The target is glutathione-dependent dehydroascorbate reductase from flowering plants (Mesangiospermae).

Target sequence: MAEVKLHGFWYSPFTMRVVWTLKLKGIPYENIEEDRYNKSPQLLEYNPVNKKTPVFVHGGKPLPESMIIVEYIDEIWPHNPLLPSDPYERARARFWVKYADDTVSAIAALRSSVEVEEREKATEKLWEHLRVVEEHCFGDEKKFFGGDNINIVDIAFGSIAKFLEIEEDVIQVKVLEAEKFPHLLSWFNNFKNVPVISENLPNHEKTVTTIKAIRQKALASS

Starting binder: MTLLELAFDYARSNPEEFKRLYVEGKIPKGDKSEISKAVRFLKRVEAIFDDEEGSYFVDRVRRVLE

Predicted structure:
Amino acid sequence: MAEVKLHGFWYSPFTMRVVWTLKLKGIPYENIEEDRYNKSPQLLEYNPVNKKTPVFVHGGKPLPESMIIVEYIDEIWPHNPLLPSDPYERARARFWVKYADDTVSAIAALRSSVEVEEREKATEKLWEHLRVVEEHCFGDEKKFFGGDNINIVDIAFGSIAKFLEIEEDVIQVKVLEAEKFPHLLSWFNNFKNVPVISENLPNHEKTVTTIKAIRQKALASS
Amino acid sequence: MTLLELAFDYARSNPEEFKRLYVEGKIPKGDKSEISKAVRFLKRVEAIFDDEEGSYFVDRVRRVLE
Repeated sequence: MAEVKLHGFWYSPFTMRVVWTLKLKGIPYENIEEDRYNKSPQLLEYNPVNKKTPVFVHGGKPLPESMIIVEYIDEIWPHNPLLPSDPYERARARFWVKYADDTVSAIAALRSSVEVEEREKATEKLWEHLRVVEEHCFGDEKKFFGGDNINIVDIAFGSIAKFLEIEEDVIQVKVLEAEKFPHLLSWFNNFKNVPVISENLPNHEKTVTTIKAIRQKALASS
Repeated sequence: MTLLELAFDYARSNPEEFKRLYVEGKIPKGDKSEISKAVRFLKRVEAIFDDEEGSYFVDRVRRVLE
């Protein structure tokens, strides 16, 4: 049987996308936990372009980029498909996946903020992105981006929403306000209650503690 | 405009000074100029987040300076 390995960080929202996908597909894999301060030679060889996690290894062939990996897994193991079958709906799903990833810079800015003004600007940018999703993605009755069942867009946004939930506790701010984002919050609650997702969420407090430590170390050296 | 966007704008418009501050690490202690604030912010993002897929804004700035 072909080798299946995942290089990542247990706390990473991008690694979570791949873990959830493999679990939804029932695909066994070897987890290779990387050390952010001492990345393995294999990781550096497998992703020489930017040296980042996650990296998925299938039959000795490495593939970086979380959503590219998710699409690859969906294609190689086509049962329980995450992409829609209709070409137009596939294109629309890919558009919203891209939109989800466009919010990452604002979340990174929030995590990196020190001054009130930095924090406020990052929050305003996040609200701009989230407002578009709130207004255009759920209609009145939609449970998931995928309708009645999660699809690839739910995987992309699920990691973004989890990332933001962690940052809210790390930075002690509220971004996903119920008055502004009732559909997003309802969706995230539904998403977290999907059994495969709920069983494969990292411990919230441990994640907050770990990210606080990473942030404190970086701030001390800058 | 966020400090990340501002960092990109400074890198494009003042590449030699931005390169000195960011690439060479020659940020004067206590300097409160706008370019130094943007460089410090970018370095914080890099230090906190560079090991994960989502830090492509840092990579974009680096490419402008090369």

All structures and outcomes here are computed, and none has been confirmed by experiment.

## Mutant 1

What happens when the starting binder takes three swaps: lysine 29 to glutamate, isoleucine 48 to methionine and glycine 54 to alanine?

Result: Predicted affinity rises, and this mutant becomes the parent sequence. Met48, in helix 3, keeps isoleucine's contacts with the target's Arg36, Arg111, Ser112, Arg215 and Ala218, and also reaches Leu219. Ala54 in helix 4 rests against target Lys52, while loop position 29 stays out of contact. Methionine's long, flexible, nonpolar chain may fit the site better, but no swap is isolated.

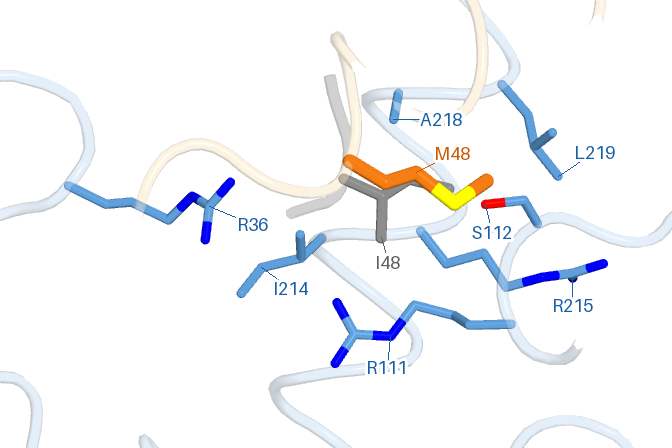
Isoleucine 48 (old side chain, gray) to methionine (new, orange), with target residues including Arg111, Arg215 and Leu219 in blue. Throughout, dashed lines are the polar contacts of just the one model drawn; the text counts only contacts that most of the models share.

## Mutant 2

How does the parent sequence respond to methionine 48 to isoleucine, phenylalanine 49 to tyrosine and phenylalanine 57 to histidine?

Result: Computed binding goes down sharply, and the swaps are dropped. Ile48 gives up target Leu219. In the loop after helix 3, Tyr49 still lies against the target's Ala108, Arg111 and Phe163, adding a hydrogen bond to Arg111. His57 in helix 4 loses phenylalanine's packing against target Ser105 and Ala108. Reduced nonpolar contact may outweigh the new bond.

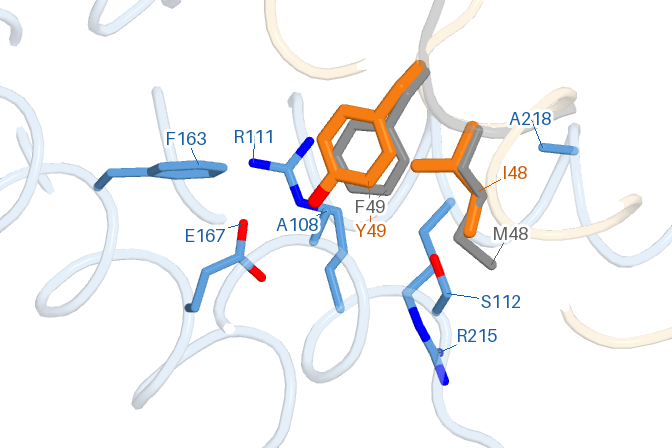
Methionine 48 to isoleucine and phenylalanine 49 to tyrosine, beside target Ala108, Arg111 and Phe163.

## Mutant 3

What does aspartate 51 to lysine do on its own?

Result: It is predicted to diminish binding greatly, so Asp51 stays. This loop residue sits against target Phe9 and hydrogen-bonds to target Thr53, whereas lysine finds no lasting partner. The neighbouring binder Asp50 also trades its salt bridge with target Arg36 for one with Lys39. A long, positive side chain probably unseats a loop held by short polar contacts.

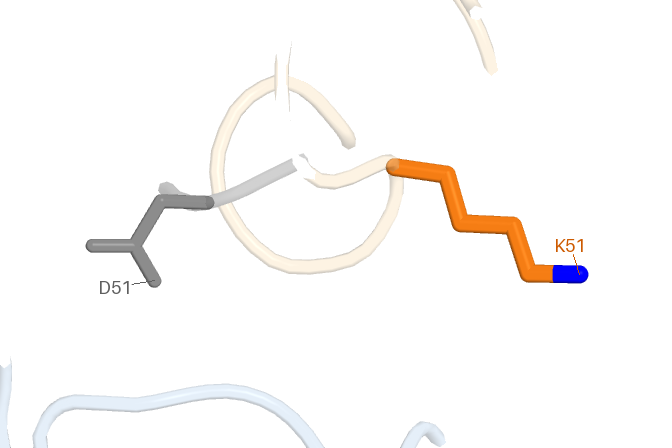
Aspartate 51 to lysine, with the old binder laid onto the new pose and no target residue near enough to draw.

## Mutant 4

What follows from arginine 44 to histidine, alanine 47 to tryptophan and aspartate 59 to tyrosine?

Result: The mutant badly underperforms in silico and is set aside. It cannot be placed reliably on the target, so only the old contacts offer clues. Arg44 in helix 3 pairs with the target's Glu118 and touches Ser112, Val114 and Leu219; Ala47 faces target Ala218; Asp59 pairs with target Lys52. Histidine may lack the necessary reach and charge, or tryptophan may be too bulky.

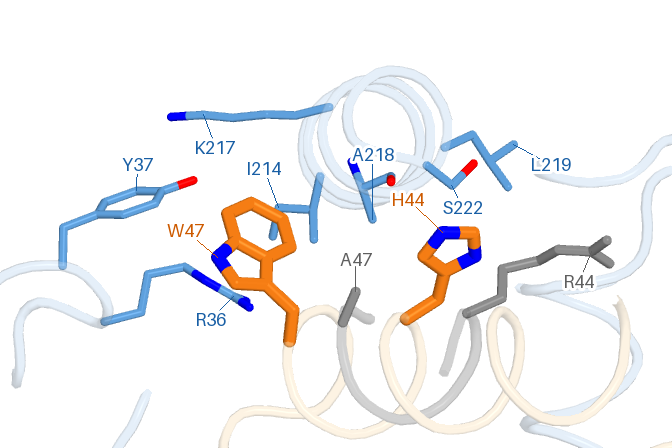
Arginine 44 to histidine and alanine 47 to tryptophan, with target Arg36, Ala218 and Leu219.

## Mutant 5

How does a mutant with leucine 4 to arginine, glutamate 52 to methionine and aspartate 59 to threonine fare?

Result: Predicted affinity falls steeply, and the parent sequence stands. Arg4 in helix 1 loses leucine's contact with target Ser105. In helix 4, Met52 only grazes the surface, lacking glutamate's hydrogen bonds to target Ser66, and Thr59 loses the salt bridge to target Lys52. Any of these losses could contribute.

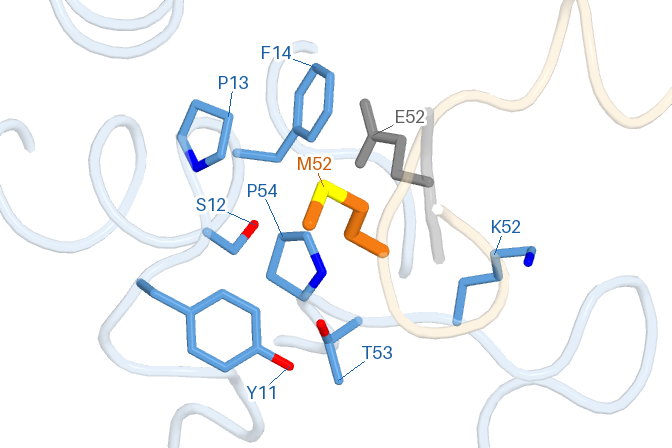
Glutamate 52 to methionine, near target Ser12, Phe14, Lys52 and Thr53.

## Mutant 6

What is the effect of methionine 48 to histidine alone?

Result: This mutant is predicted to bind far more weakly, so Met48 stays. Histidine touches the same target residues, including Leu219, and only a distant contact between binder Thr2 and target Lys121 disappears. The contacts do not explain so large a drop. A rigid, polar ring may suit this site less than a pliable, nonpolar chain.

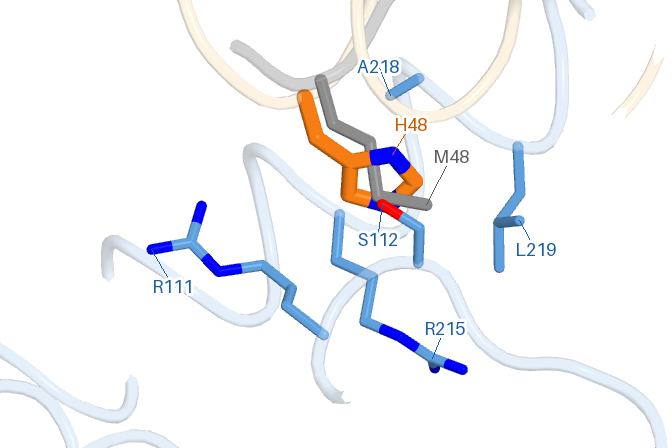
Methionine 48 to histidine, among target Arg111, Ser112, Arg215, Ala218 and Leu219.

## Mutant 7

What comes of combining methionine 1 to aspartate, aspartate 51 to serine and aspartate 59 to tyrosine?

Result: Computed binding goes down a long way, and nothing is kept. Ser51 loses aspartate's hydrogen bonds to target Thr53 and its contact with Phe9. Tyr59 replaces the salt bridge to target Lys52 with packing against Val49 and Asn50, while position 1 remains peripheral. A loosened loop would echo mutant 3, though the cause is not isolated.

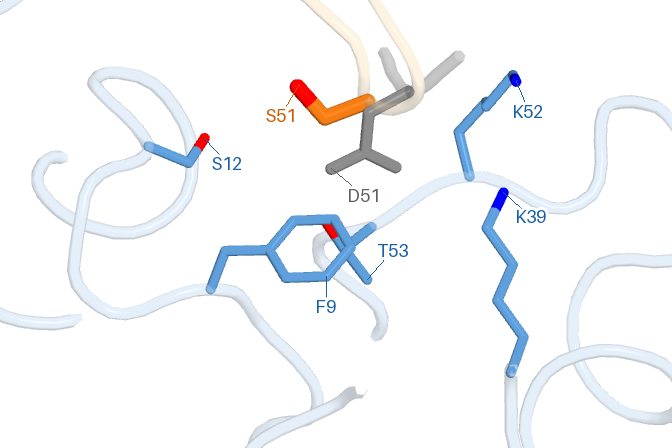
Aspartate 51 to serine, near target Phe9, Ser12 and Thr53.

## Mutant 8

What happens with phenylalanine 41 to serine, alanine 47 to leucine and glutamate 52 to threonine?

Result: Together they are predicted to boost binding, and all three enter the parent sequence. In helix 3, Ser41 exchanges aromatic packing for a hydrogen bond to target Ser112. Leu47 adds contact with target Ser221 and a backbone hydrogen bond to Arg36. Thr52 hydrogen-bonds to target Asn50, pairs its backbone with that of target Thr53, and removes a negative charge beside target Glu65. Less repulsion may be part of the gain.

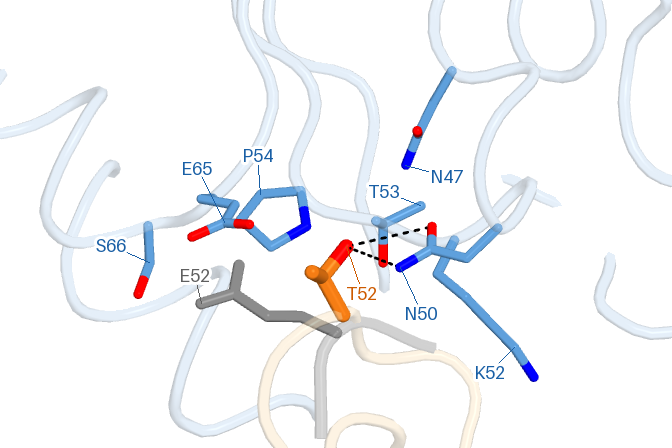
Glutamate 52 to threonine, beside target Asn50, Thr53, Glu65 and Ser66.

## Mutant 9

How does this parent sequence take methionine 48 to isoleucine, threonine 52 to glutamate and valine 64 to alanine?

Result: Predicted affinity falls sharply, and the swaps are discarded. Ile48 again misses target Leu219. Glu52 bonds to target Ser12 in place of Asn50 and Thr53, and binder Asp50 loses its links to target Phe9 and Tyr11 and its salt bridge with Arg36. Position 64 has no stable target contact either way, so the two reversions are the likelier causes.

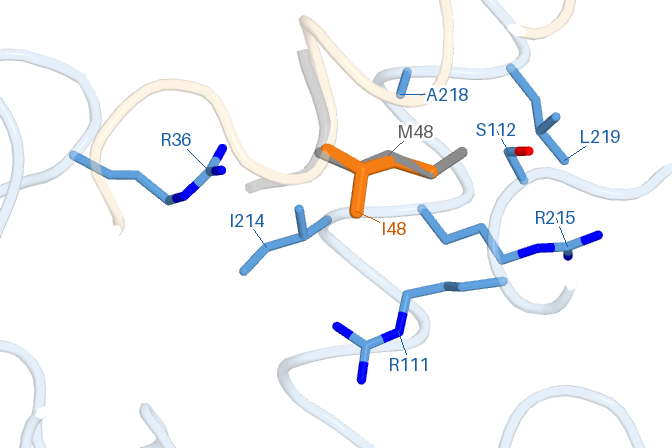
Methionine 48 to isoleucine, with target Arg111, Arg215 and Leu219.

## Mutant 10

What does the single swap glutamate 53 to serine do?

Result: The mutant underperforms in silico, so Glu53 is retained. From helix 4, glutamate hydrogen-bonds to both the backbone and the side chain of target Ser66. Serine still touches target Phe14 but makes neither bond, probably because it is too short.

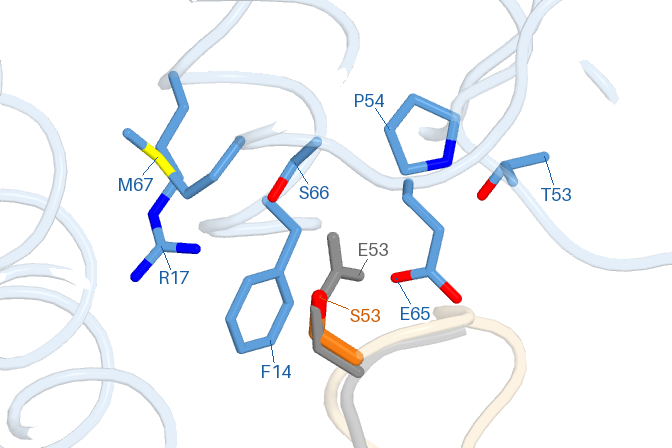
Glutamate 53 to serine, near target Phe14, Glu65 and Ser66.

## Mutant 11

What about lysine 32 to aspartate, threonine 52 to glutamate and glutamate 53 to aspartate?

Result: Computed binding goes down, leaving the parent sequence unchanged. Asp53 keeps the charge but loses the bonds to target Ser66, which suggests that length matters. Glu52 takes over those bonds, at the price of lying near the target's negative Glu65 and Asp101, although it also pairs with target Arg17. Loop position 32 stays clear of the target.

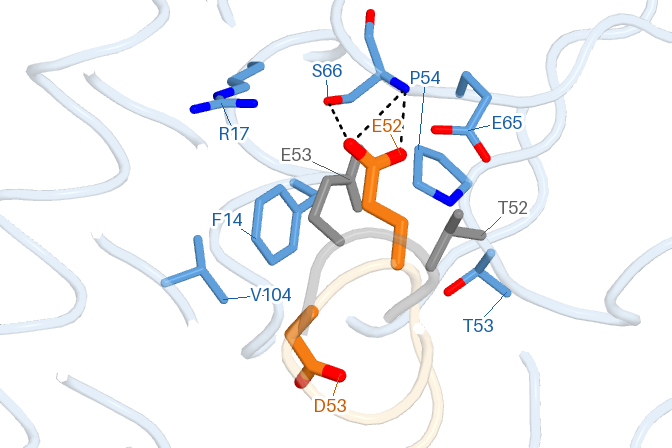
Threonine 52 to glutamate and glutamate 53 to aspartate, with target Arg17, Glu65 and Ser66.

## Mutant 12

How does threonine 52 to glutamate behave by itself?

Result: The mutant is predicted to bind more weakly, and Thr52 stays. Glu52 gives up the bonds to target Asn50 and Thr53 and reaches for Ser66, while binder Glu53 loses its bond to that serine's backbone. Competition for one site, plus repulsion from target Glu65 and Asp101, could explain the drop. This isolates threonine's advantage over glutamate in this sequence.

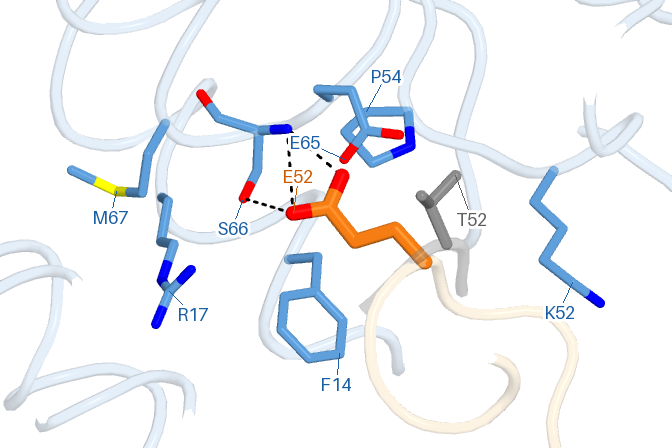
Threonine 52 to glutamate, beside target Phe14, Glu65 and Ser66.

## Mutant 13

What follows from aspartate 50 to tryptophan, aspartate 51 to tyrosine and serine 55 to aspartate?

Result: The set is predicted to diminish binding severely and is dropped. Asp50 ties the loop down through a salt bridge to target Arg36 and hydrogen bonds to target Tyr11 and Thr53; Trp50 merely leans on target Arg36 and Tyr37. Tyr51 finds new packing but loses aspartate's bond to target Ser12, and Asp55 stays against target Lys52. Large rings probably disrupt this compact polar network.

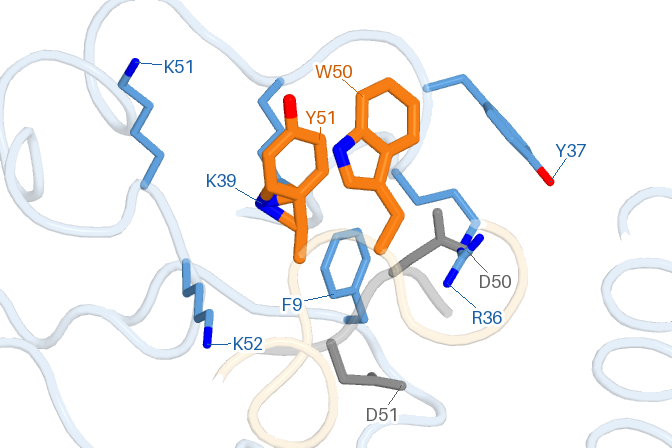
Aspartate 50 to tryptophan and aspartate 51 to tyrosine near target Phe9, Arg36 and Tyr37, with the old binder laid onto the new pose.

## Mutant 14

What does aspartate 59 to threonine do alone?

Result: Predicted affinity holds about level, and the parent sequence keeps Asp59. In this parent, aspartate only brushes target Asn50 and no longer pairs with Lys52, so threonine's lack of contact seems to cost little. The same swap may have mattered more in mutant 5, where there was a salt bridge to lose.

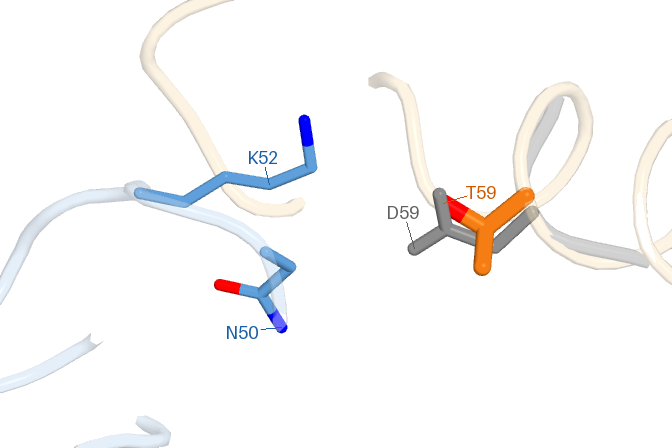
Aspartate 59 to threonine, with target Asn50 and Lys52.

## Mutant 15

How does glutamate 53 to tyrosine fare?

Result: Computed binding goes down steeply, so Glu53 remains. Tyrosine gains packing against target Asp101 and Val104 and a hydrogen bond to Asp101, but abandons Ser66. Nearby, binder Asp50 loses bonds to target Tyr11 and Thr53, and binder Thr52 its bond to target Asn50. Like serine and aspartate, tyrosine misses the Ser66 site, and its bulk may disturb its neighbours as well.

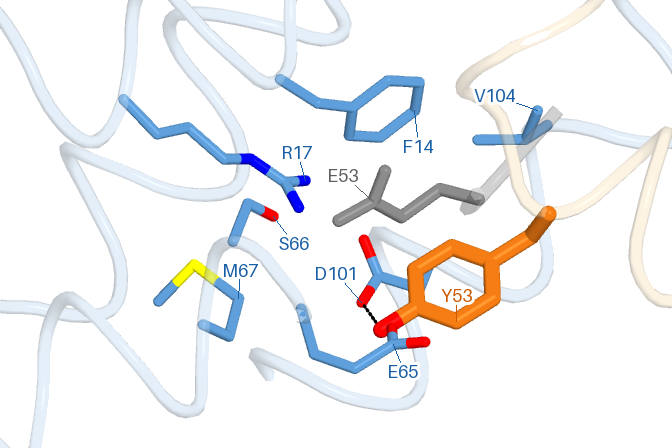
Glutamate 53 to tyrosine, among target Phe14, Ser66, Asp101 and Val104.

## Mutant 16

What is the effect of valine 39 to alanine?

Result: The mutant outperforms the parent sequence in silico and replaces it. Neither residue at this helix 3 position makes lasting contact with the target, and the only change elsewhere is that binder Phe57 leaves target Ser105. The contacts do not account for the gain; a shift in the binder's internal packing is one possibility.

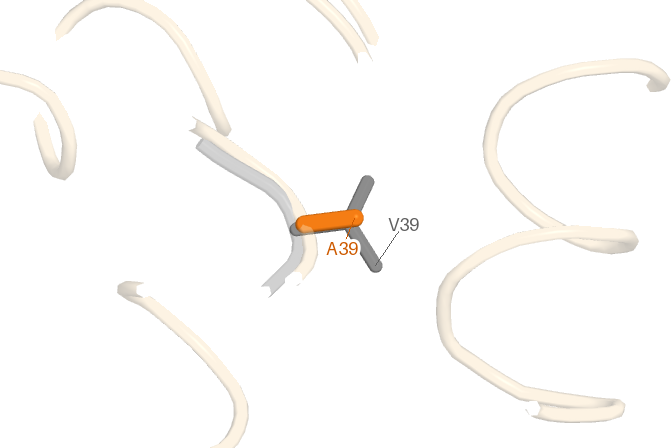
Valine 39 to alanine, with no target residue close enough to show.

## Mutant 17

What does methionine 1 to aspartate do by itself?

Result: Computed binding is essentially unchanged, and Met1 stays. Both residues skim target Lys121, and aspartate also approaches Lys125 without forming a salt bridge. The chain end may be too mobile to exploit the opposite charges. This hints that the drop in mutant 7 comes from its other swaps.

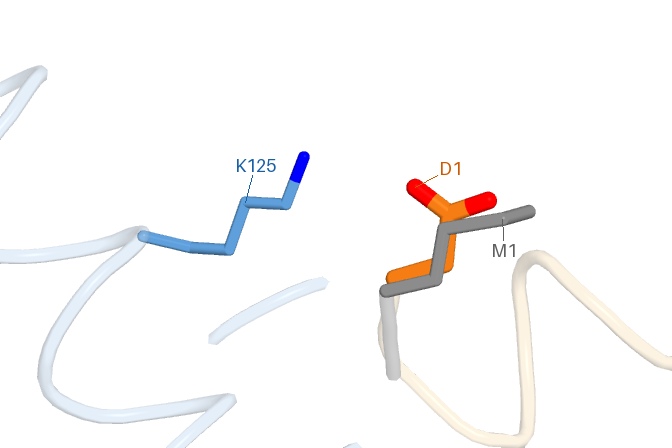
Methionine 1 to aspartate, near target Lys125.

## Mutant 18

What happens with phenylalanine 49 to leucine, aspartate 50 to asparagine and alanine 54 to leucine?

Result: The mutant is predicted to bind much more weakly and is not kept. Leu49 loses target Phe163, although Leu54 now meets that ring along with target Phe14 and Val104. Asn50 has aspartate's size without its charge, and loses the salt bridge to target Arg36 and the bonds to Tyr11 and Thr53. Losing that anchor is a plausible cause, but the swaps are not separated.

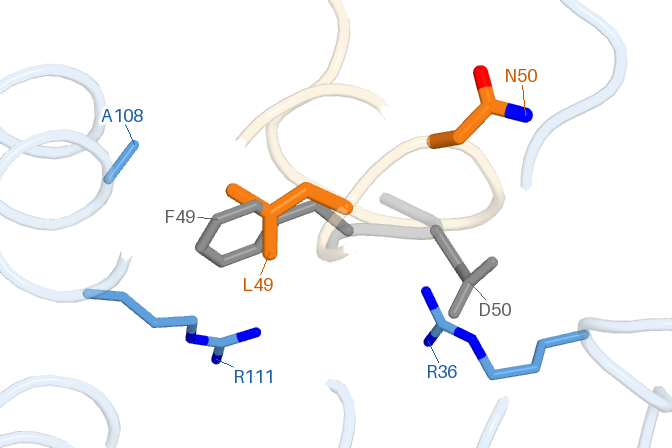
Aspartate 50 to asparagine and phenylalanine 49 to leucine near target Arg36, Ala108 and Arg111, with the old binder laid onto the new pose.

## What the predictions favor

The best design is mutant 16, which also carries the swaps of mutants 1 and 8 and is predicted to bind far more tightly than the starting binder.

Final binder: MTLLELAFDYARSNPEEFKRLYVEGKIPEGDKSEISKAARSLKRVELMFDDTEASYFVDRVRRVLE

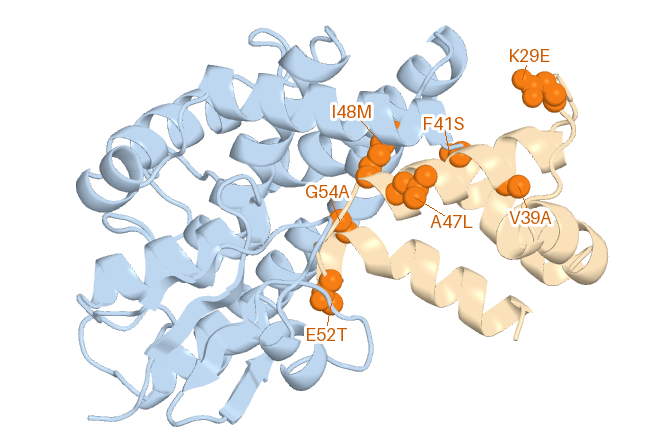
The whole final complex, with the target pale blue, the binder pale orange and side chains that differ from the start as orange spheres.

The modelled interface centres on binder positions 44 to 53. Against the target's helices, the predictions favor a flexible, nonpolar methionine at 48. The best design flanks it with Leu47 on target Ala218, aromatic Phe49 on target Ala108, Arg111 and Phe163, and a long, positive Arg44 paired with target Glu118, though these three are varied only in combinations.

The next stretch favors precisely sized polar side chains: aspartate at 50 for target Arg36 and Tyr11, aspartate at 51 for target Ser12, a small neutral threonine at 52 beside target Glu65, and glutamate at 53, long enough to reach target Ser66. Positions 1 and 59 tolerate the single swaps tried, and alanine at 39 is preferred without touching the target.

The predictions argue against histidine at 48, lysine at 51, a second glutamate at 52, and shorter or aromatic residues at 53. Bulky rings in the polar stretch fare poorly even when they add contacts of their own.